An arginine flanked by leucines marks this site on a MarR family DNA-binding transcriptional regulator from Geodermatophilaceae, offering charge beside a nonpolar surface. Our binder is a 63-residue miniprotein. Every structure and every effect on binding here is computed, not measured.

Target sequence: MSPDGTTPWPDDTTQRTDDTAPWPDDAAGCADSPTWAALSAEARAVAQLGAEIGLYSVRRRLGPLLAVPLTVQQLRCLTVLVVEGAATPHQLSELLAVTPATTTGIVDRLVRAGMADRAQDTRDGRGRVLTPTRTGVQVVRELLATDVETDARVLGGLTPDELAGLQHGLSGVLRELRALGRDDDAPAHPAG

Starting binder: PIFPDPGKAVIEIYLAGDPNNPGGIKSKLTDFQRSAVKEGIKYLKQQDTKEAKELLKFLEQFV

Each mutant carries substitutions in the parent, the best binder so far.

## Mutant 1

Problem: Does Glu39Leu improve predicted binding over the parent?

Solution: Yes, greatly. In the binder's third helix, Glu39 only grazes target Leu55 and Val58, whereas leucine packs against target Trp23 and Gly54. This nonpolar patch probably suits a hydrocarbon better than a carboxylate, which is costly to bury. Binder Val10 and Tyr43 also gain packing, though Leu44 leaves target Leu66. This mutant becomes the parent.

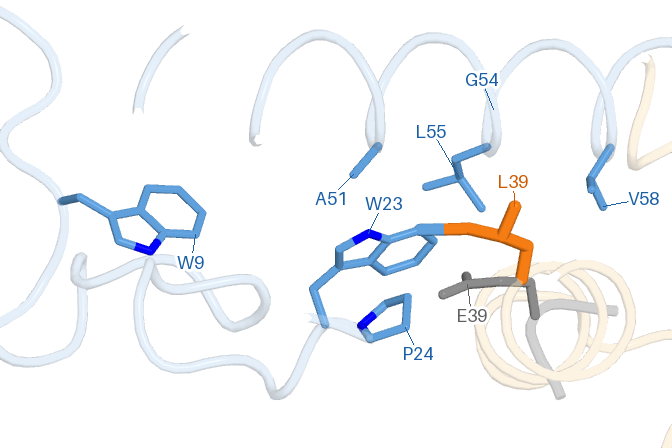
Glu39Leu near target Trp23, Gly54 and Leu55, with the old side chain gray, the new one orange and target residues blue. These views use one predicted model apiece and draw its polar contacts as dashes; only those that persist from model to model count as bonds in the text.

## Mutant 2

Problem: Is Ile11Val/Lys42Arg predicted to be better, worse or tied?

Solution: Tied, so the parent stays. In the first helix, the shorter valine loses target Leu65 but keeps Arg61, Leu143 and Leu144. Position 42 trades target Trp23 for Leu55. These conservative changes may each be harmless, or may cancel.

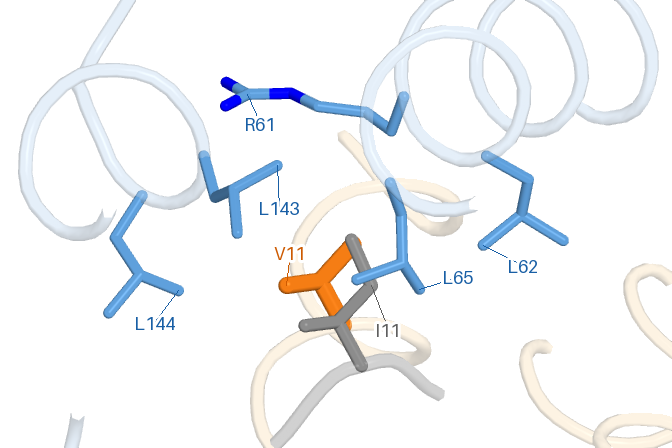
Ile11Val among target Arg61, Leu65, Leu143 and Leu144.

## Mutant 3

Problem: Is Gly17Ala/Gly23Lys favourable for modelled binding?

Solution: Favourable, and both substitutions are kept. The contacts do not explain why: loop position 17 loses its backbone hydrogen bond to target Arg76, and Lys23 has no lasting partner, though binder Leu44 regains target Leu66. Replacing flexible glycines may steady the binder.

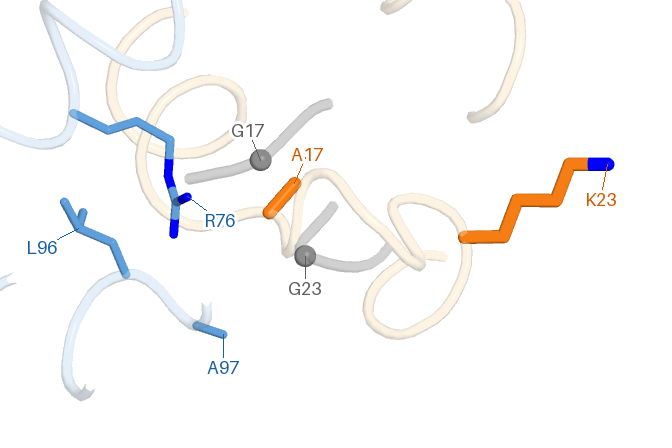
Gly17Ala/Gly23Lys near target Arg76, Leu96 and Ala97.

## Mutant 4

Problem: Is Ala52Phe expected to bind more tightly than the parent?

Solution: No, predicted binding declines. Alanine in the fourth helix already rests against target Leu66, and phenylalanine finds no further partner. The ring may be too bulky here.

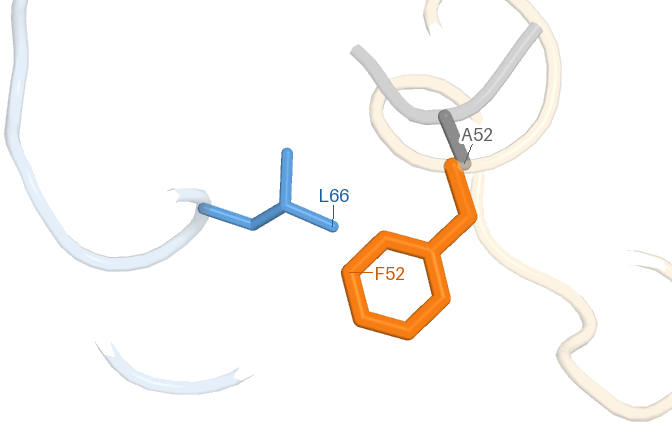
Ala52Phe beside target Leu66.

## Mutant 5

Problem: How does Leu15Ala/Arg34Lys rate in prediction: better, worse or tied?

Solution: Much worse. Binder Leu15, in the first helix, packs against target Leu75, Arg76, Thr79 and Leu144, and its backbone hydrogen-bonds to Arg76. Alanine merely brushes Arg76, and binder Ile11 loses target Leu65. Neither residue at 34 holds a contact, so the missing leucine is the likelier cause.

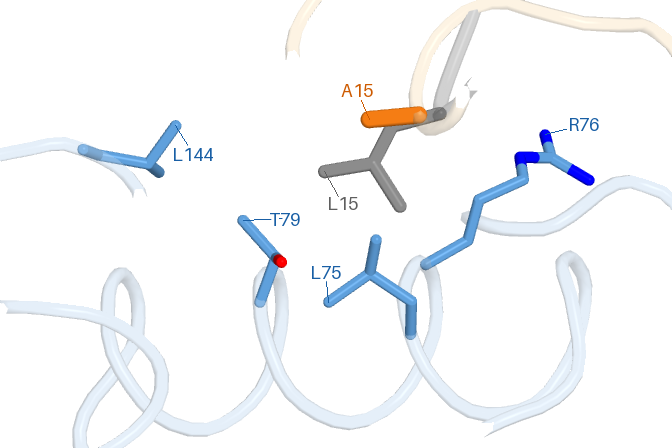
Leu15Ala facing target Leu75, Arg76, Thr79 and Leu144.

## Mutant 6

Problem: Does Phe3Lys/Asn20Phe help or hinder computed binding?

Solution: It hinders it severely, despite new contacts. Lys3 forms a salt bridge with target Asp151, which Phe3 only skims, and Phe20, in a loop, settles against target Ala97. However, binder Pro1 leaves target Thr146, and Ile2 loses its backbone hydrogen bond to Asp151. Disturbing this N-terminal grip may outweigh both gains.

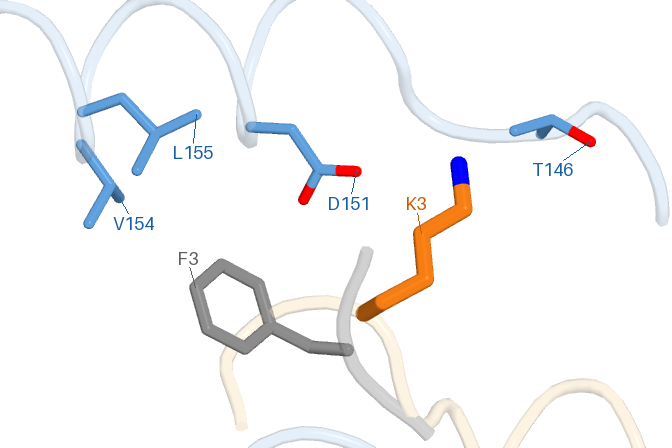
Phe3Lys near target Asp151, Val154 and Leu155.

## Mutant 7

Problem: Compared with the parent, does Lys8Leu/Glu12Leu improve predicted binding?

Solution: No, it declines. Binder Lys8, in the first helix, lies against target Arg61 and Leu144 and hydrogen-bonds to Thr146 and the Leu144 backbone. Leucine keeps the packing, but its side chain cannot donate hydrogen bonds, a plausible cause. Position 12 stays marginal, and binder Ile11 loses target Leu65.

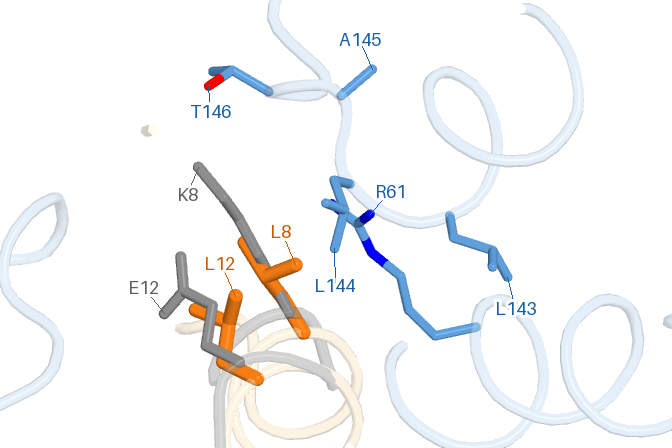
Lys8Leu/Glu12Leu near target Arg61, Leu144 and Thr146.

## Mutant 8

Problem: Better, worse or tied: what is predicted for Glu51Met?

Solution: Worse. Glutamate in the fourth helix hardly reaches target Leu66, while methionine packs against Leu66, Thr71 and Val72. The added contacts leave the decline unexplained.

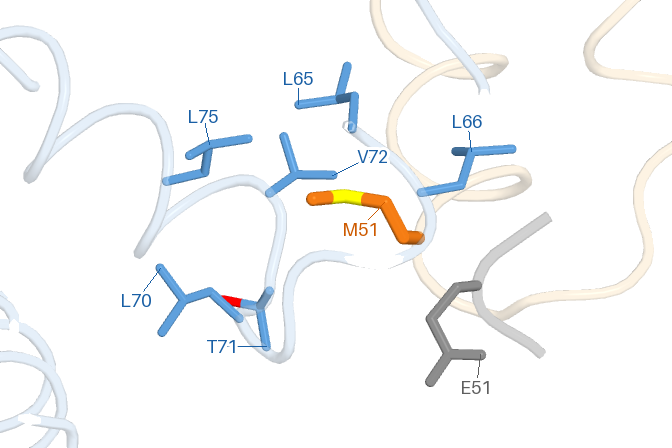
Glu51Met beside target Leu66, Thr71 and Val72.

## Mutant 9

Problem: Is Lys8Ala favourable or unfavourable for modelled binding?

Solution: Strongly unfavourable. Alanine gives up both of lysine's hydrogen bonds and its packing, only grazing target Ser57 and Arg61. The binder shifts, and its Ile11 and Leu15 lose packing too. This lone substitution suggests that both lysine's long stem and its polar tip matter.

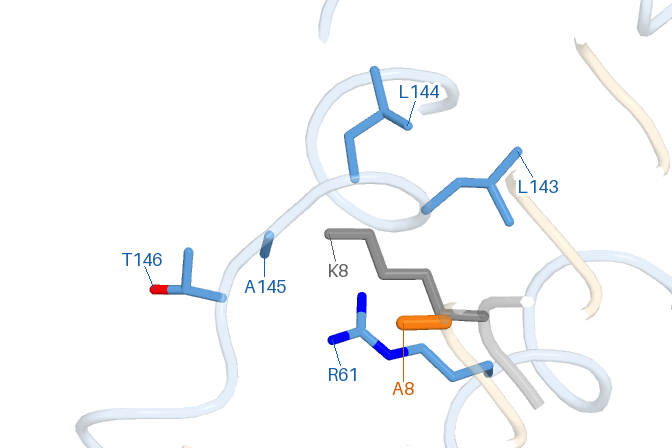
Lys8Ala near target Arg61, Leu144 and Thr146.

## Mutant 10

Problem: Does Glu12Gly/Glu51Arg strengthen predicted binding?

Solution: No, it weakens it. Arg51 hydrogen-bonds to the backbone of target Leu65, Val68 and Leu70, but the binder moves. Its Lys8 loses target Leu144 and meets the like charge of Arg61, while its Asp5 nears target Asp147. Gly12 touches nothing steadily and may loosen the first helix, so either substitution could be responsible.

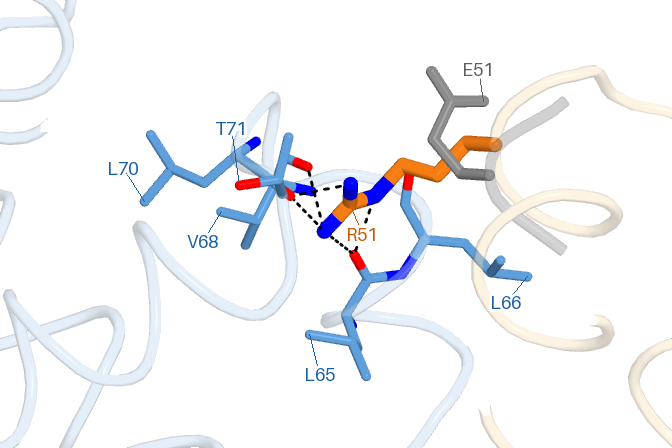
Glu51Arg near target Leu65, Val68 and Leu70.

## Mutant 11

Problem: Does Phe3Val/Lys42Asp come out better, worse or tied in prediction?

Solution: Worse. Val3 gains packing with target Val154 and a backbone hydrogen bond to Asp151, but Asp42 loses lysine's contact with target Leu55. The binder shifts, and its Lys8 exchanges both hydrogen bonds for a salt bridge to target Asp147, perhaps a poor trade.

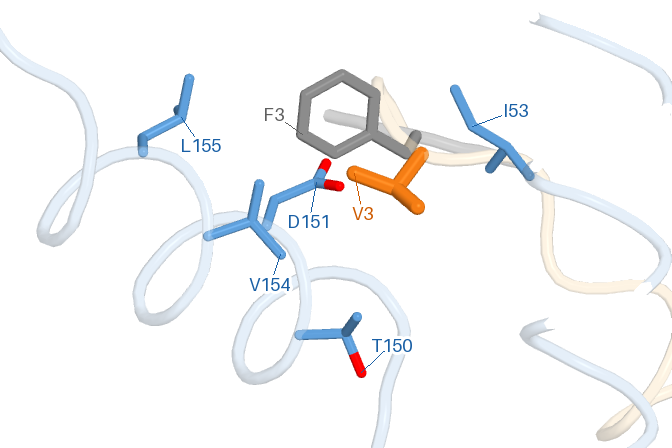
Phe3Val beside target Asp151, Val154 and Leu155.

## Mutant 12

Problem: Is Leu15Val/Pro19Ala/Glu51Leu expected to favour binding?

Solution: No, the predicted loss is large. Of leucine's target partners, Val15 retains only Thr79, and Ala19 gives up proline's packing on target Gln73 and Arg76. Leu51 reaches target Leu66 and Val72, and the binder repositions. Blame cannot be divided, but shortening Leu15 again accompanies a steep fall.

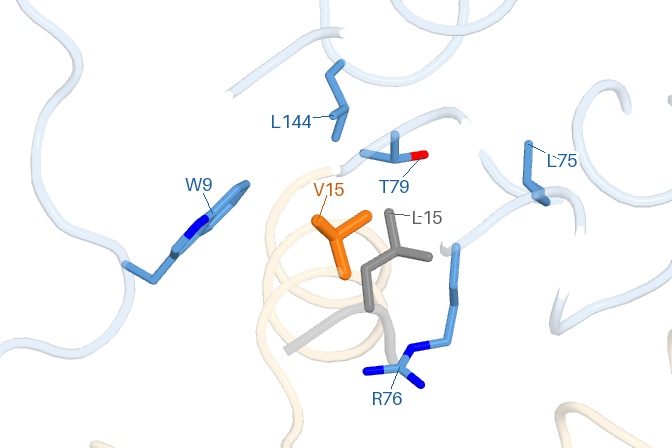
Leu15Val facing target Leu75, Arg76, Thr79 and Leu144.

## Mutant 13

Problem: Does Lys8Arg improve on the parent's predicted binding?

Solution: No, it falls short. Arginine keeps the packing and the hydrogen bond to the target's Leu144 backbone, but loses the one to Thr146, as leucine and alanine do. Its charge also sits close to target Arg61, suggesting repulsion.

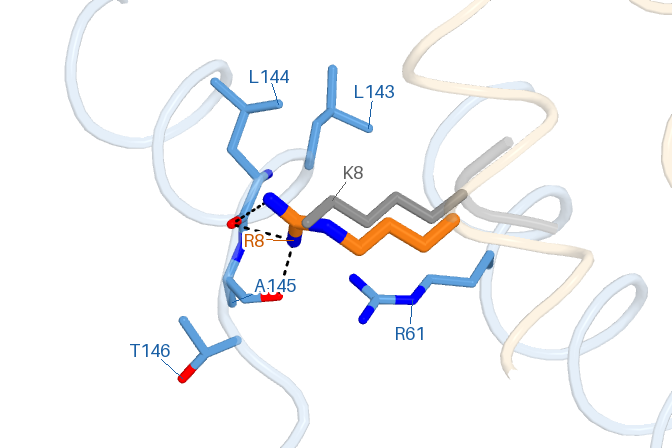
Lys8Arg near target Arg61, Leu144 and Thr146.

## Mutant 14

Problem: Would you predict better, worse or a tie for Tyr43Ser?

Solution: The prediction is worse. The tyrosine, in the third helix, covers target Val58, Arg59 and Leu62. Serine makes only glancing contacts, and binder Leu44 loses target Leu66. This surface seems to need a broad side chain.

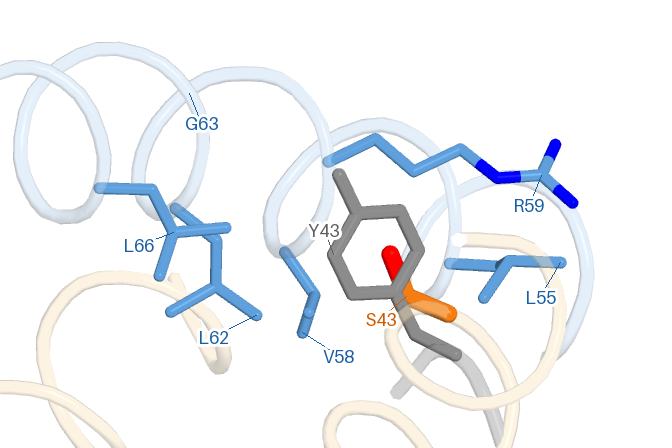
Tyr43Ser facing target Val58, Arg59 and Leu62.

## Mutant 15

Problem: Is Ile2Phe/Gln46Glu/Phe62Leu favourable for computed binding?

Solution: Favourable, and all three are kept. Phe2 preserves isoleucine's contacts with target Asp151 and Leu155 and extends to Leu170. The binder shifts, and its Phe3 gains target Val154 and a backbone hydrogen bond to Asp151, while its Leu15 and Leu39 each lose a partner. Binder positions 46 and 62 hold no contacts before or after, so Phe2 is the likeliest contributor, though it is not tested alone.

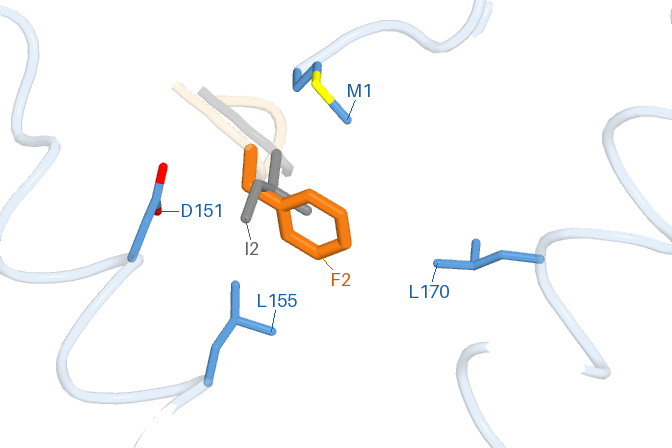
Ile2Phe near target Asp151, Leu155 and Leu170.

## What the target wants

The best design is Ile2Phe/Gly17Ala/Gly23Lys/Glu39Leu/Gln46Glu/Phe62Leu, predicted to bind far better than the starting binder, with a confidently modelled interface.

Final binder: PFFPDPGKAVIEIYLAADPNNPKGIKSKLTDFQRSAVKLGIKYLKEQDTKEAKELLKFLEQLV

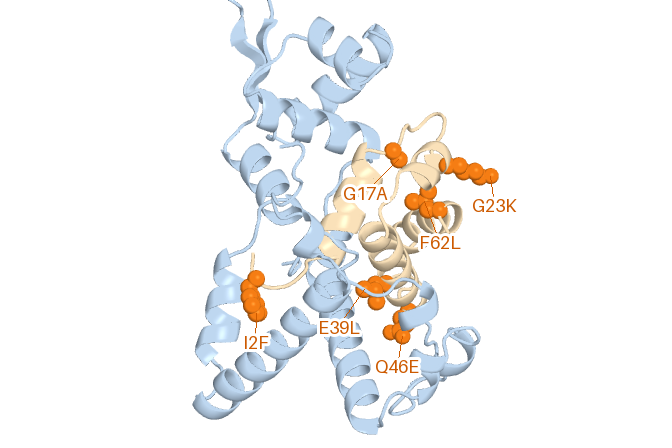
The final complex, with the target pale blue, the binder pale orange and substituted side chains as orange spheres.

The predictions favour nonpolar cover along the target helix from Gly54 to Leu62, supplied by leucine at binder position 39 and a broad ring at 43. In the binder's first helix, they favour an aliphatic residue at 11, a full-length leucine at 15 against target Leu75 and Arg76, and lysine at 8, bonded to target Leu144 and Thr146. At the N-terminus, the best model has phenylalanines at 2 and 3 with backbone hydrogen bonds to target Asp151, while binder Asp5 pairs with target Arg61.

The predictions discourage replacing binder Lys8, even with arginine, shrinking Leu15 or Tyr43, and putting a large ring at 52. Every mutant that replaces binder Glu51 adds contacts yet is predicted to bind less well, so judge a new contact together with what it disturbs.